Substitutions in a minibinder against an Actinomycetes CYTH domain-containing protein

The target is a CYTH domain-containing protein from Actinomycetes, or possibly one domain of it: MSTRSAELETPALEVELWLDYDPAVQRLPGIALGVRGLRAPARSEVTELHRSGVRCVRLVEPVALCRDAPAAAAQALLFVREATSQGLAVRWRARCADGCAASGLFHHLYPPQEVLGAPPEVAARWRDGYFPSRCVFRRGPGFVEVRDRRFGTLELFTIDDPEHLAEIEALSEGAEAGRLPAAVRRDFTEAGLITEQAGLAWWLPMRVRRWPFPSLTV

The starting design is an 87-residue minibinder: DEDLDDFFKNFDFYAVLREAGLLDLDDDDVGVIQVRIVKFELNGRDYKLVIVVIEIKNGIATLEVEIYREDGLLVAAASVEVDLKKQ

The site is mostly loops, and the binder meets it with a β-sheet. Binder Ile37, Val50 and Tyr68 gather around target Phe131, while binder Ile33, Val35 and Val52 lie against target Leu154. Binder Lys39, Glu64 and Glu66 form salt bridges with target Asp128, Arg147 and Arg149, respectively, and binder Lys48 hydrogen-bonds to the target backbone at Arg127, Asp128 and Tyr130. All structures and outcomes here are computed, not measured.

Trial 1 makes Ile33Asn in a binder loop, and the predicted verdict is a much improved binder. Isoleucine simply rests against target Leu154, whereas asparagine keeps that contact and adds a main-chain hydrogen bond to the same residue. Binder Ala78 also settles against target Leu216. Because the new bond joins two backbones, the benefit may come from the loop shape that asparagine permits. This variant becomes the current lead.

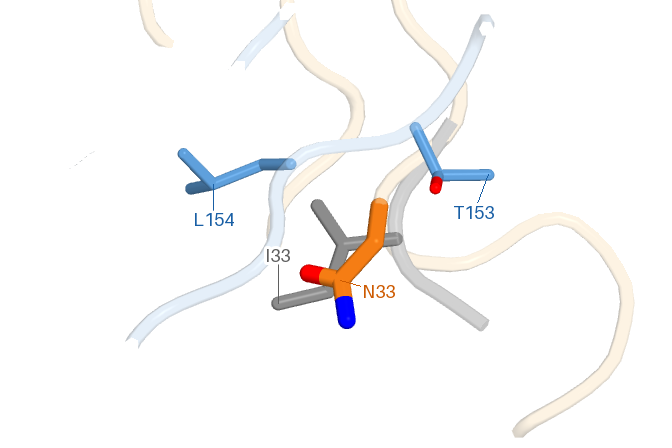
Ile33Asn beside target Thr153 and Leu154, with the old side chain gray, the new one orange and the target's residues blue. These views use one predicted model apiece and draw its polar contacts as dashes; the discussion ignores those that don't recur across predictions.

In trial 2, Val30Asp with Asn33Gly is predicted to be roughly binding-neutral. Binder position 30 has no steady hold on the target either way. Glycine keeps the backbone bond to target Leu154 but gives up the packing, and binder Val35 and Ala78 lose touch with target Leu154 and Leu216, respectively. The main chain at 33 thus seems to matter more than side-chain contact. Neither substitution is kept.

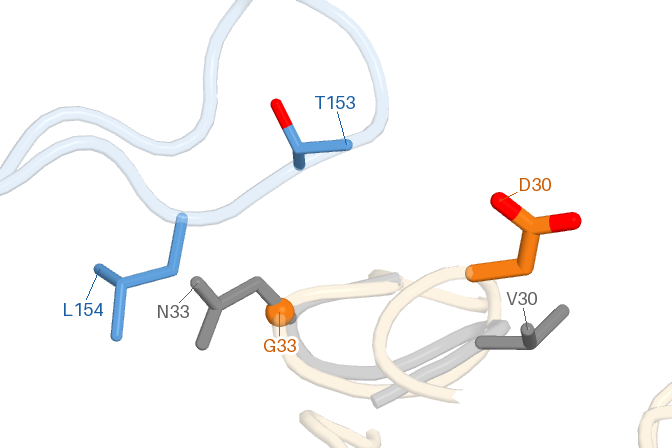
Asn33Gly and Val30Asp, with target Thr153 and Leu154.

Under Glu66Gln, in trial 3, the interface is expected to become much weaker. The glutamate on the binder's third strand pairs with target Arg149, while glutamine only grazes target Ser133. The binder shifts, losing Tyr68's hydrogen bond to the backbone of target Pro132 and Ala78's contact with target Leu216. Glutamine is nearly the same size as glutamate, which points to the missing charge. Glu66 stays.

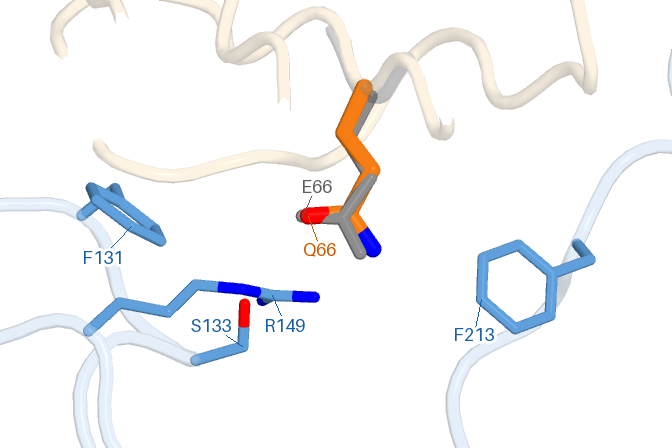
Glu66Gln among target Phe131, Ser133, Arg149 and Phe213.

Trial 4 tries Glu66Asp, and the computed verdict is a badly impaired binder. No reliable bound arrangement emerges, so there are no new contacts to inspect. Aspartate keeps the charge but is one methylene shorter, suggesting that the bridge to target Arg149 needs reach as well. The current lead stands.

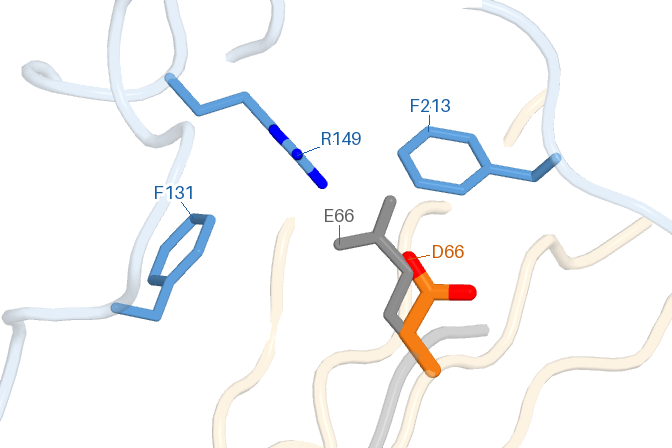
Glu66Asp laid onto the earlier design's pose, with target Phe131, Arg149 and Phe213.

Ser79Thr, in trial 5, is modelled as essentially neutral for binding. Neither side chain at this spot on the binder's fourth strand engages the target consistently, and the substitution is set aside.

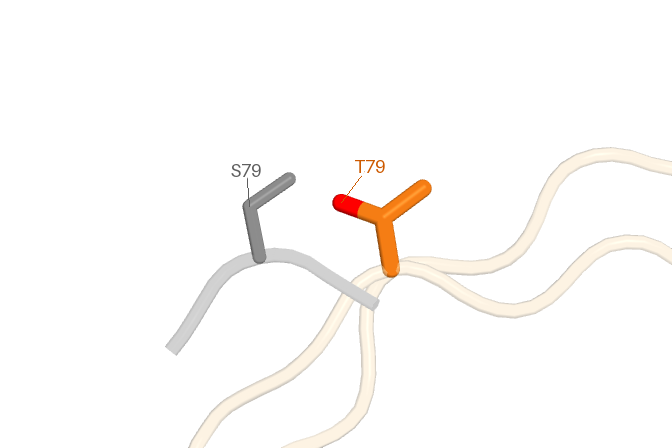
Ser79Thr, with no target residue near enough to draw.

With Ala77Val and Ser79Thr together in trial 6, the interface is predicted to become stronger. Binder Ala77, also on the fourth strand, only brushes target Ser215 and Leu216; valine reaches target Phe213, although binder Ala78 lets go of Leu216. Thr79 still makes no lasting contact and was neutral alone, so valine probably supplies the gain, as a good strand former with more nonpolar surface to offer an aromatic neighbour. Both substitutions enter the current lead.

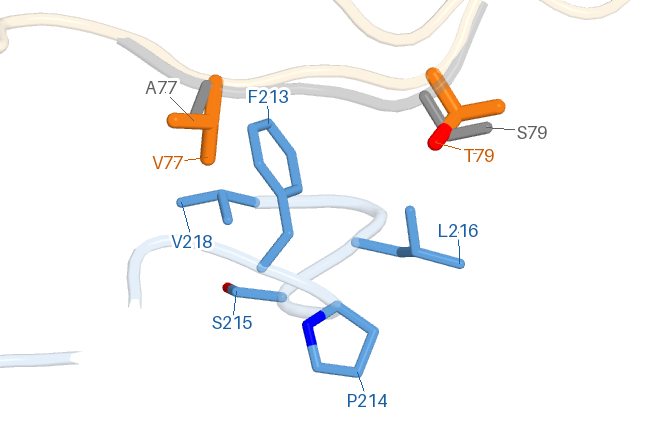
Ala77Val and Ser79Thr, with target Phe213, Pro214, Ser215 and Leu216.

Trial 7 combines Ile37Tyr with Thr79Trp, and the prediction is a far poorer binder. The variant cannot be placed on the target with confidence. Ile37, on the binder's first strand, had fitted against target Gly129 and Phe131, where tyrosine may be too bulky, but the large tryptophan at 79 could also be responsible. Both are dropped.

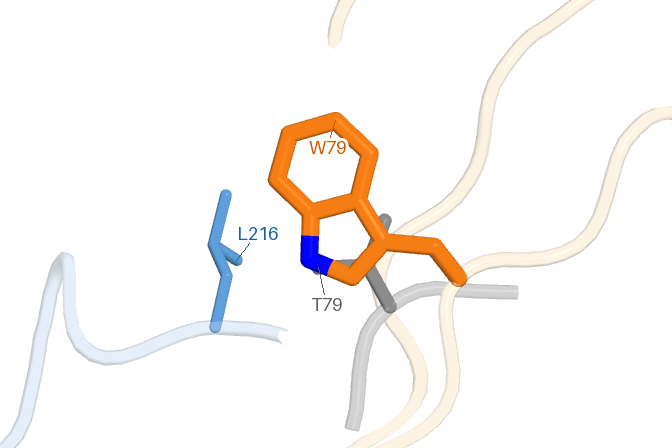
Thr79Trp superimposed on the earlier design's pose, with target Leu216.

Phe8Leu, in trial 8, is computed to leave binding about where it was. The position lies in the binder's first helix, and neither residue holds a contact with the target. The current lead is unchanged.

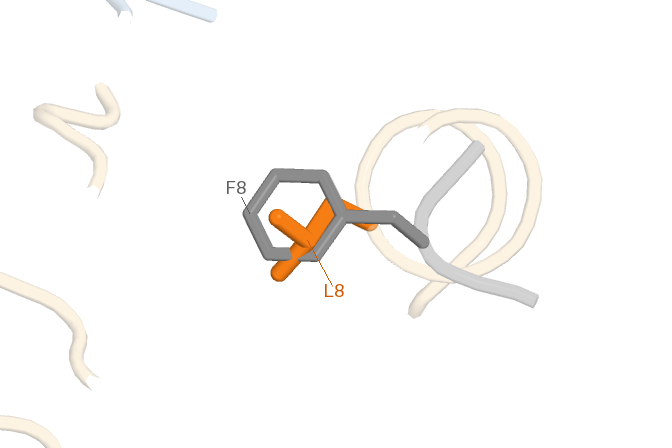
Phe8Leu, with no target residue within drawing distance.

Under Asn33Val and Lys39His, in trial 9, the modelled interface becomes far weaker, and no convincing complex forms. Valine could disturb the loop's backbone bond to target Leu154, while histidine, shorter than lysine and mostly uncharged, is a poor partner for target Asp128. This trial cannot separate the two effects, and neither substitution is retained.

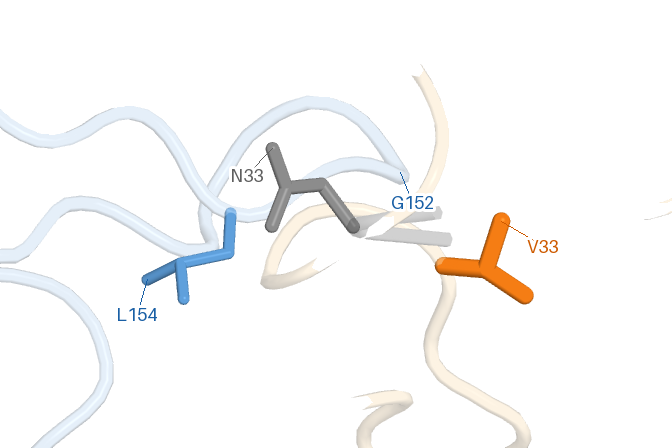
Asn33Val laid onto the earlier design's pose, with target Gly152 and Leu154.

Trial 10 pairs Val35Ser with Val65Leu, for a predicted verdict of severe impairment. Val35, on the binder's first strand, nestles among target Arg149, Gly152, Thr153 and Leu154. Serine preserves its backbone hydrogen bond to Gly152 but packs only against Thr153. Lost nonpolar contact is a plausible cause, though binder position 65, which has no steady target contact before or after, might act through the fold. The pair is discarded.

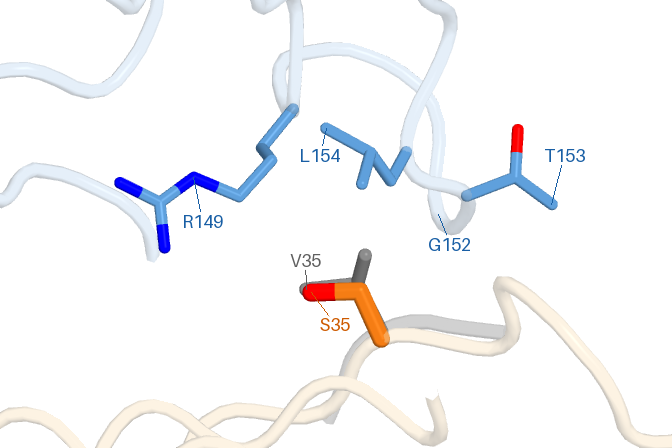
Val35Ser among target Arg149, Gly152, Thr153 and Leu154.

Leu22Phe, in trial 11, is expected to be about binding-neutral. This binder loop position has no regular partner on the target with either side chain, and the current lead keeps its leucine.

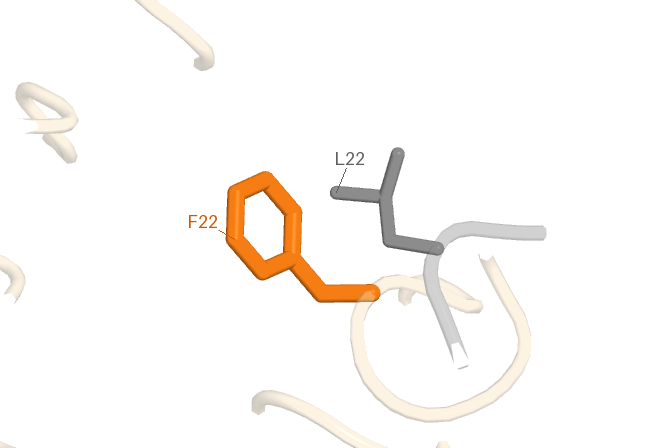
Leu22Phe, with the old binder laid onto the new pose and no target residue close enough to show.

With Val35Ile and Tyr68Glu in trial 12, the interface is predicted to weaken greatly, and the binder's placement becomes uncertain. Isoleucine may crowd the space beside target Gly152, while glutamate puts a charge where the binder's third-strand tyrosine lay against target Phe131 and Pro132. Either could do the damage, and neither goes forward.

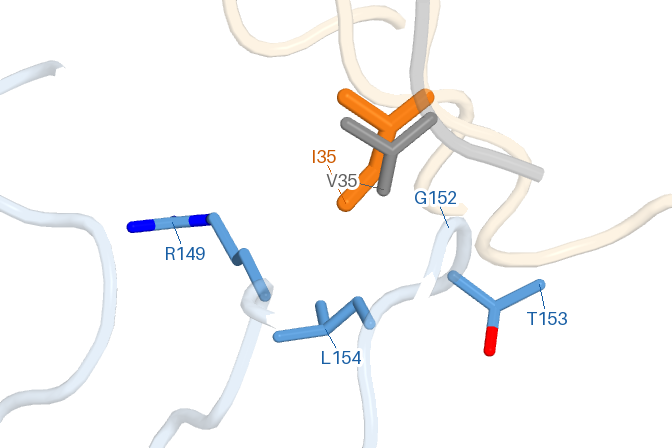
Val35Ile with target Arg149, Gly152, Thr153 and Leu154.

Trial 13 makes Tyr68Met, and the computed verdict is a greatly impaired binder, with no dependable docking. A flexible nonpolar chain apparently cannot replace the phenol ring against target Phe131 and Pro132. Losing tyrosine might therefore explain the previous trial too, which leaves Val35Ile unresolved. Tyr68 stays.

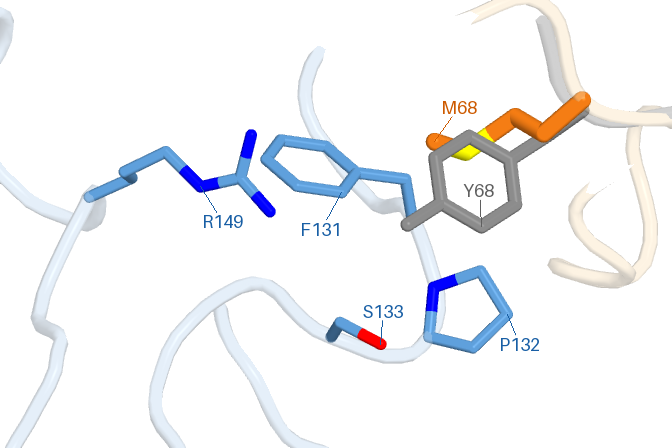
Tyr68Met overlaid on the earlier design's pose, with target Phe131, Pro132, Ser133 and Arg149.

Asn33Val alone, in trial 14, is a large predicted loss for binding. It yields no trustworthy complex and suffices to explain trial 9, leaving the effect of Lys39His unknown. Valine and isoleucine both branch at the β-carbon and fare poorly here, whereas asparagine and glycine accept unusual backbone angles, which the bond to target Leu154 may require. The current lead keeps Asn33.

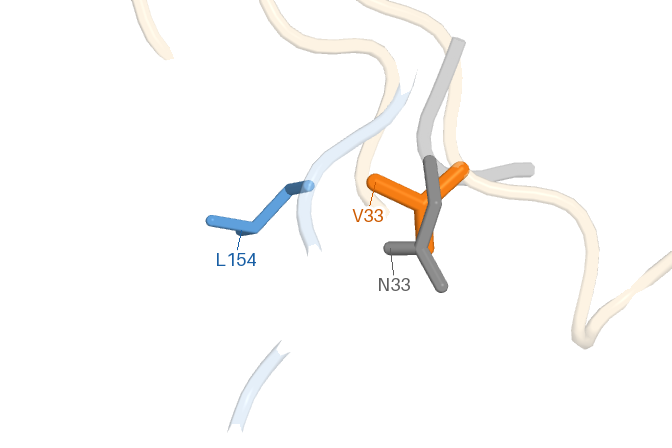
Asn33Val beside target Leu154.

Under Phe8Leu and Val52Thr, in trial 15, the interface is expected to become stronger. On the binder's second strand, threonine retains valine's shape and its packing against target Leu154, and adds a hydrogen bond to target Arg149. Binder Tyr68 gains a hydrogen bond to target Ser133, and binder Asp71 both bonds to and rests against target Tyr21, while binder Asn33 stops packing against Leu154. Binder Leu8 only skims target Leu216 and was neutral alone, so Thr52 is the likelier source, though the two may cooperate. Both join the current lead.

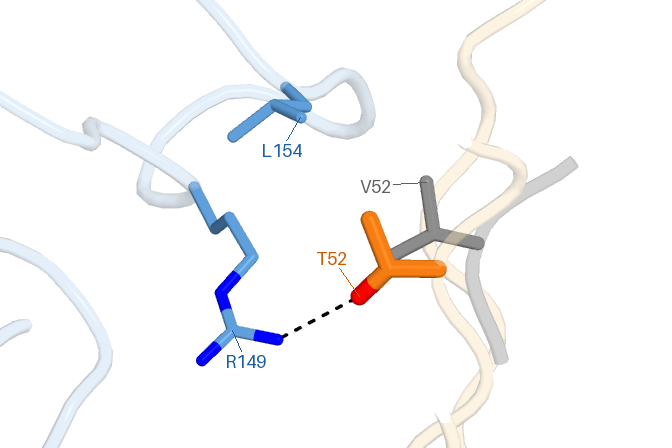
Val52Thr with target Arg149 and Leu154.

Trial 16 makes Val35Asp, and the predicted verdict is a much weaker binder. Valine's close fit against target Arg149, Gly152 and Thr153 gives way to glancing contacts with target Phe131, Arg149 and Gly152. Its backbone bond to Gly152 disappears, as does that of binder Asn33 to target Leu154. As with serine, a polar side chain seems unsuited here, even with an arginine nearby. Val35 stays.

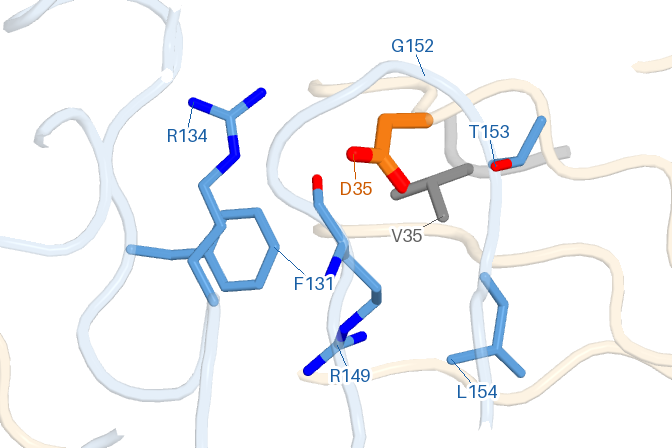
Val35Asp among target Phe131, Arg149, Gly152, Thr153 and Leu154.

The best design overall comes from trial 15, carries Phe8Leu, Ile33Asn, Val52Thr, Ala77Val and Ser79Thr, and is predicted to bind far better than the start, with a confidently modelled interface: DEDLDDFLKNFDFYAVLREAGLLDLDDDDVGVNQVRIVKFELNGRDYKLVITVIEIKNGIATLEVEIYREDGLLVAVATVEVDLKKQ

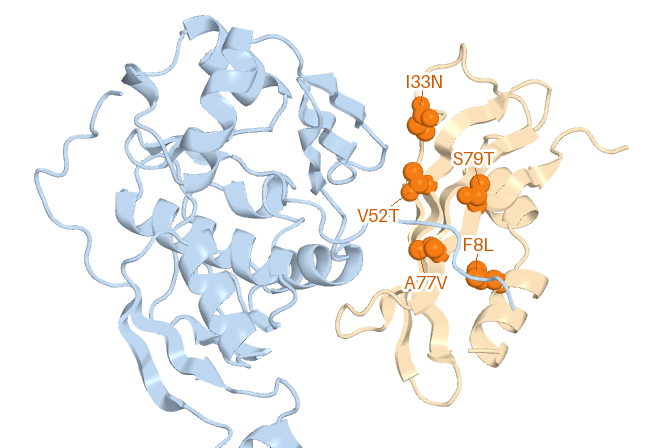
The whole final complex, with the target pale blue, the binder pale orange and side chains that differ from the start as orange spheres.

The predictions favor a binder that meets this target's loops backbone to backbone, with binder positions 33, 35 and 77 bonding to target Leu154, Gly152 and Ser215. They prefer asparagine or glycine at 33 and valine at 35, and probably valine at 77, against target Phe213. Target Phe131 is covered by binder Ile37, Val50 and Tyr68, whose ring appears especially important. Target Arg149 is best served by a full-length glutamate at 66, probably helped by threonine at 52. Binder Lys39, Lys48 and Glu64 keep their polar contacts, though no trial isolates their worth.

The substitutions to avoid, on these predictions, are β-branched residues at 33, aspartate and probably serine at 35, a neutral or shortened side chain at 66, and a nonaromatic one at 68. Added bulk at 37 and 79 together is also disfavored, while the changes tried at binder positions 8, 22 and 30 seem to matter little.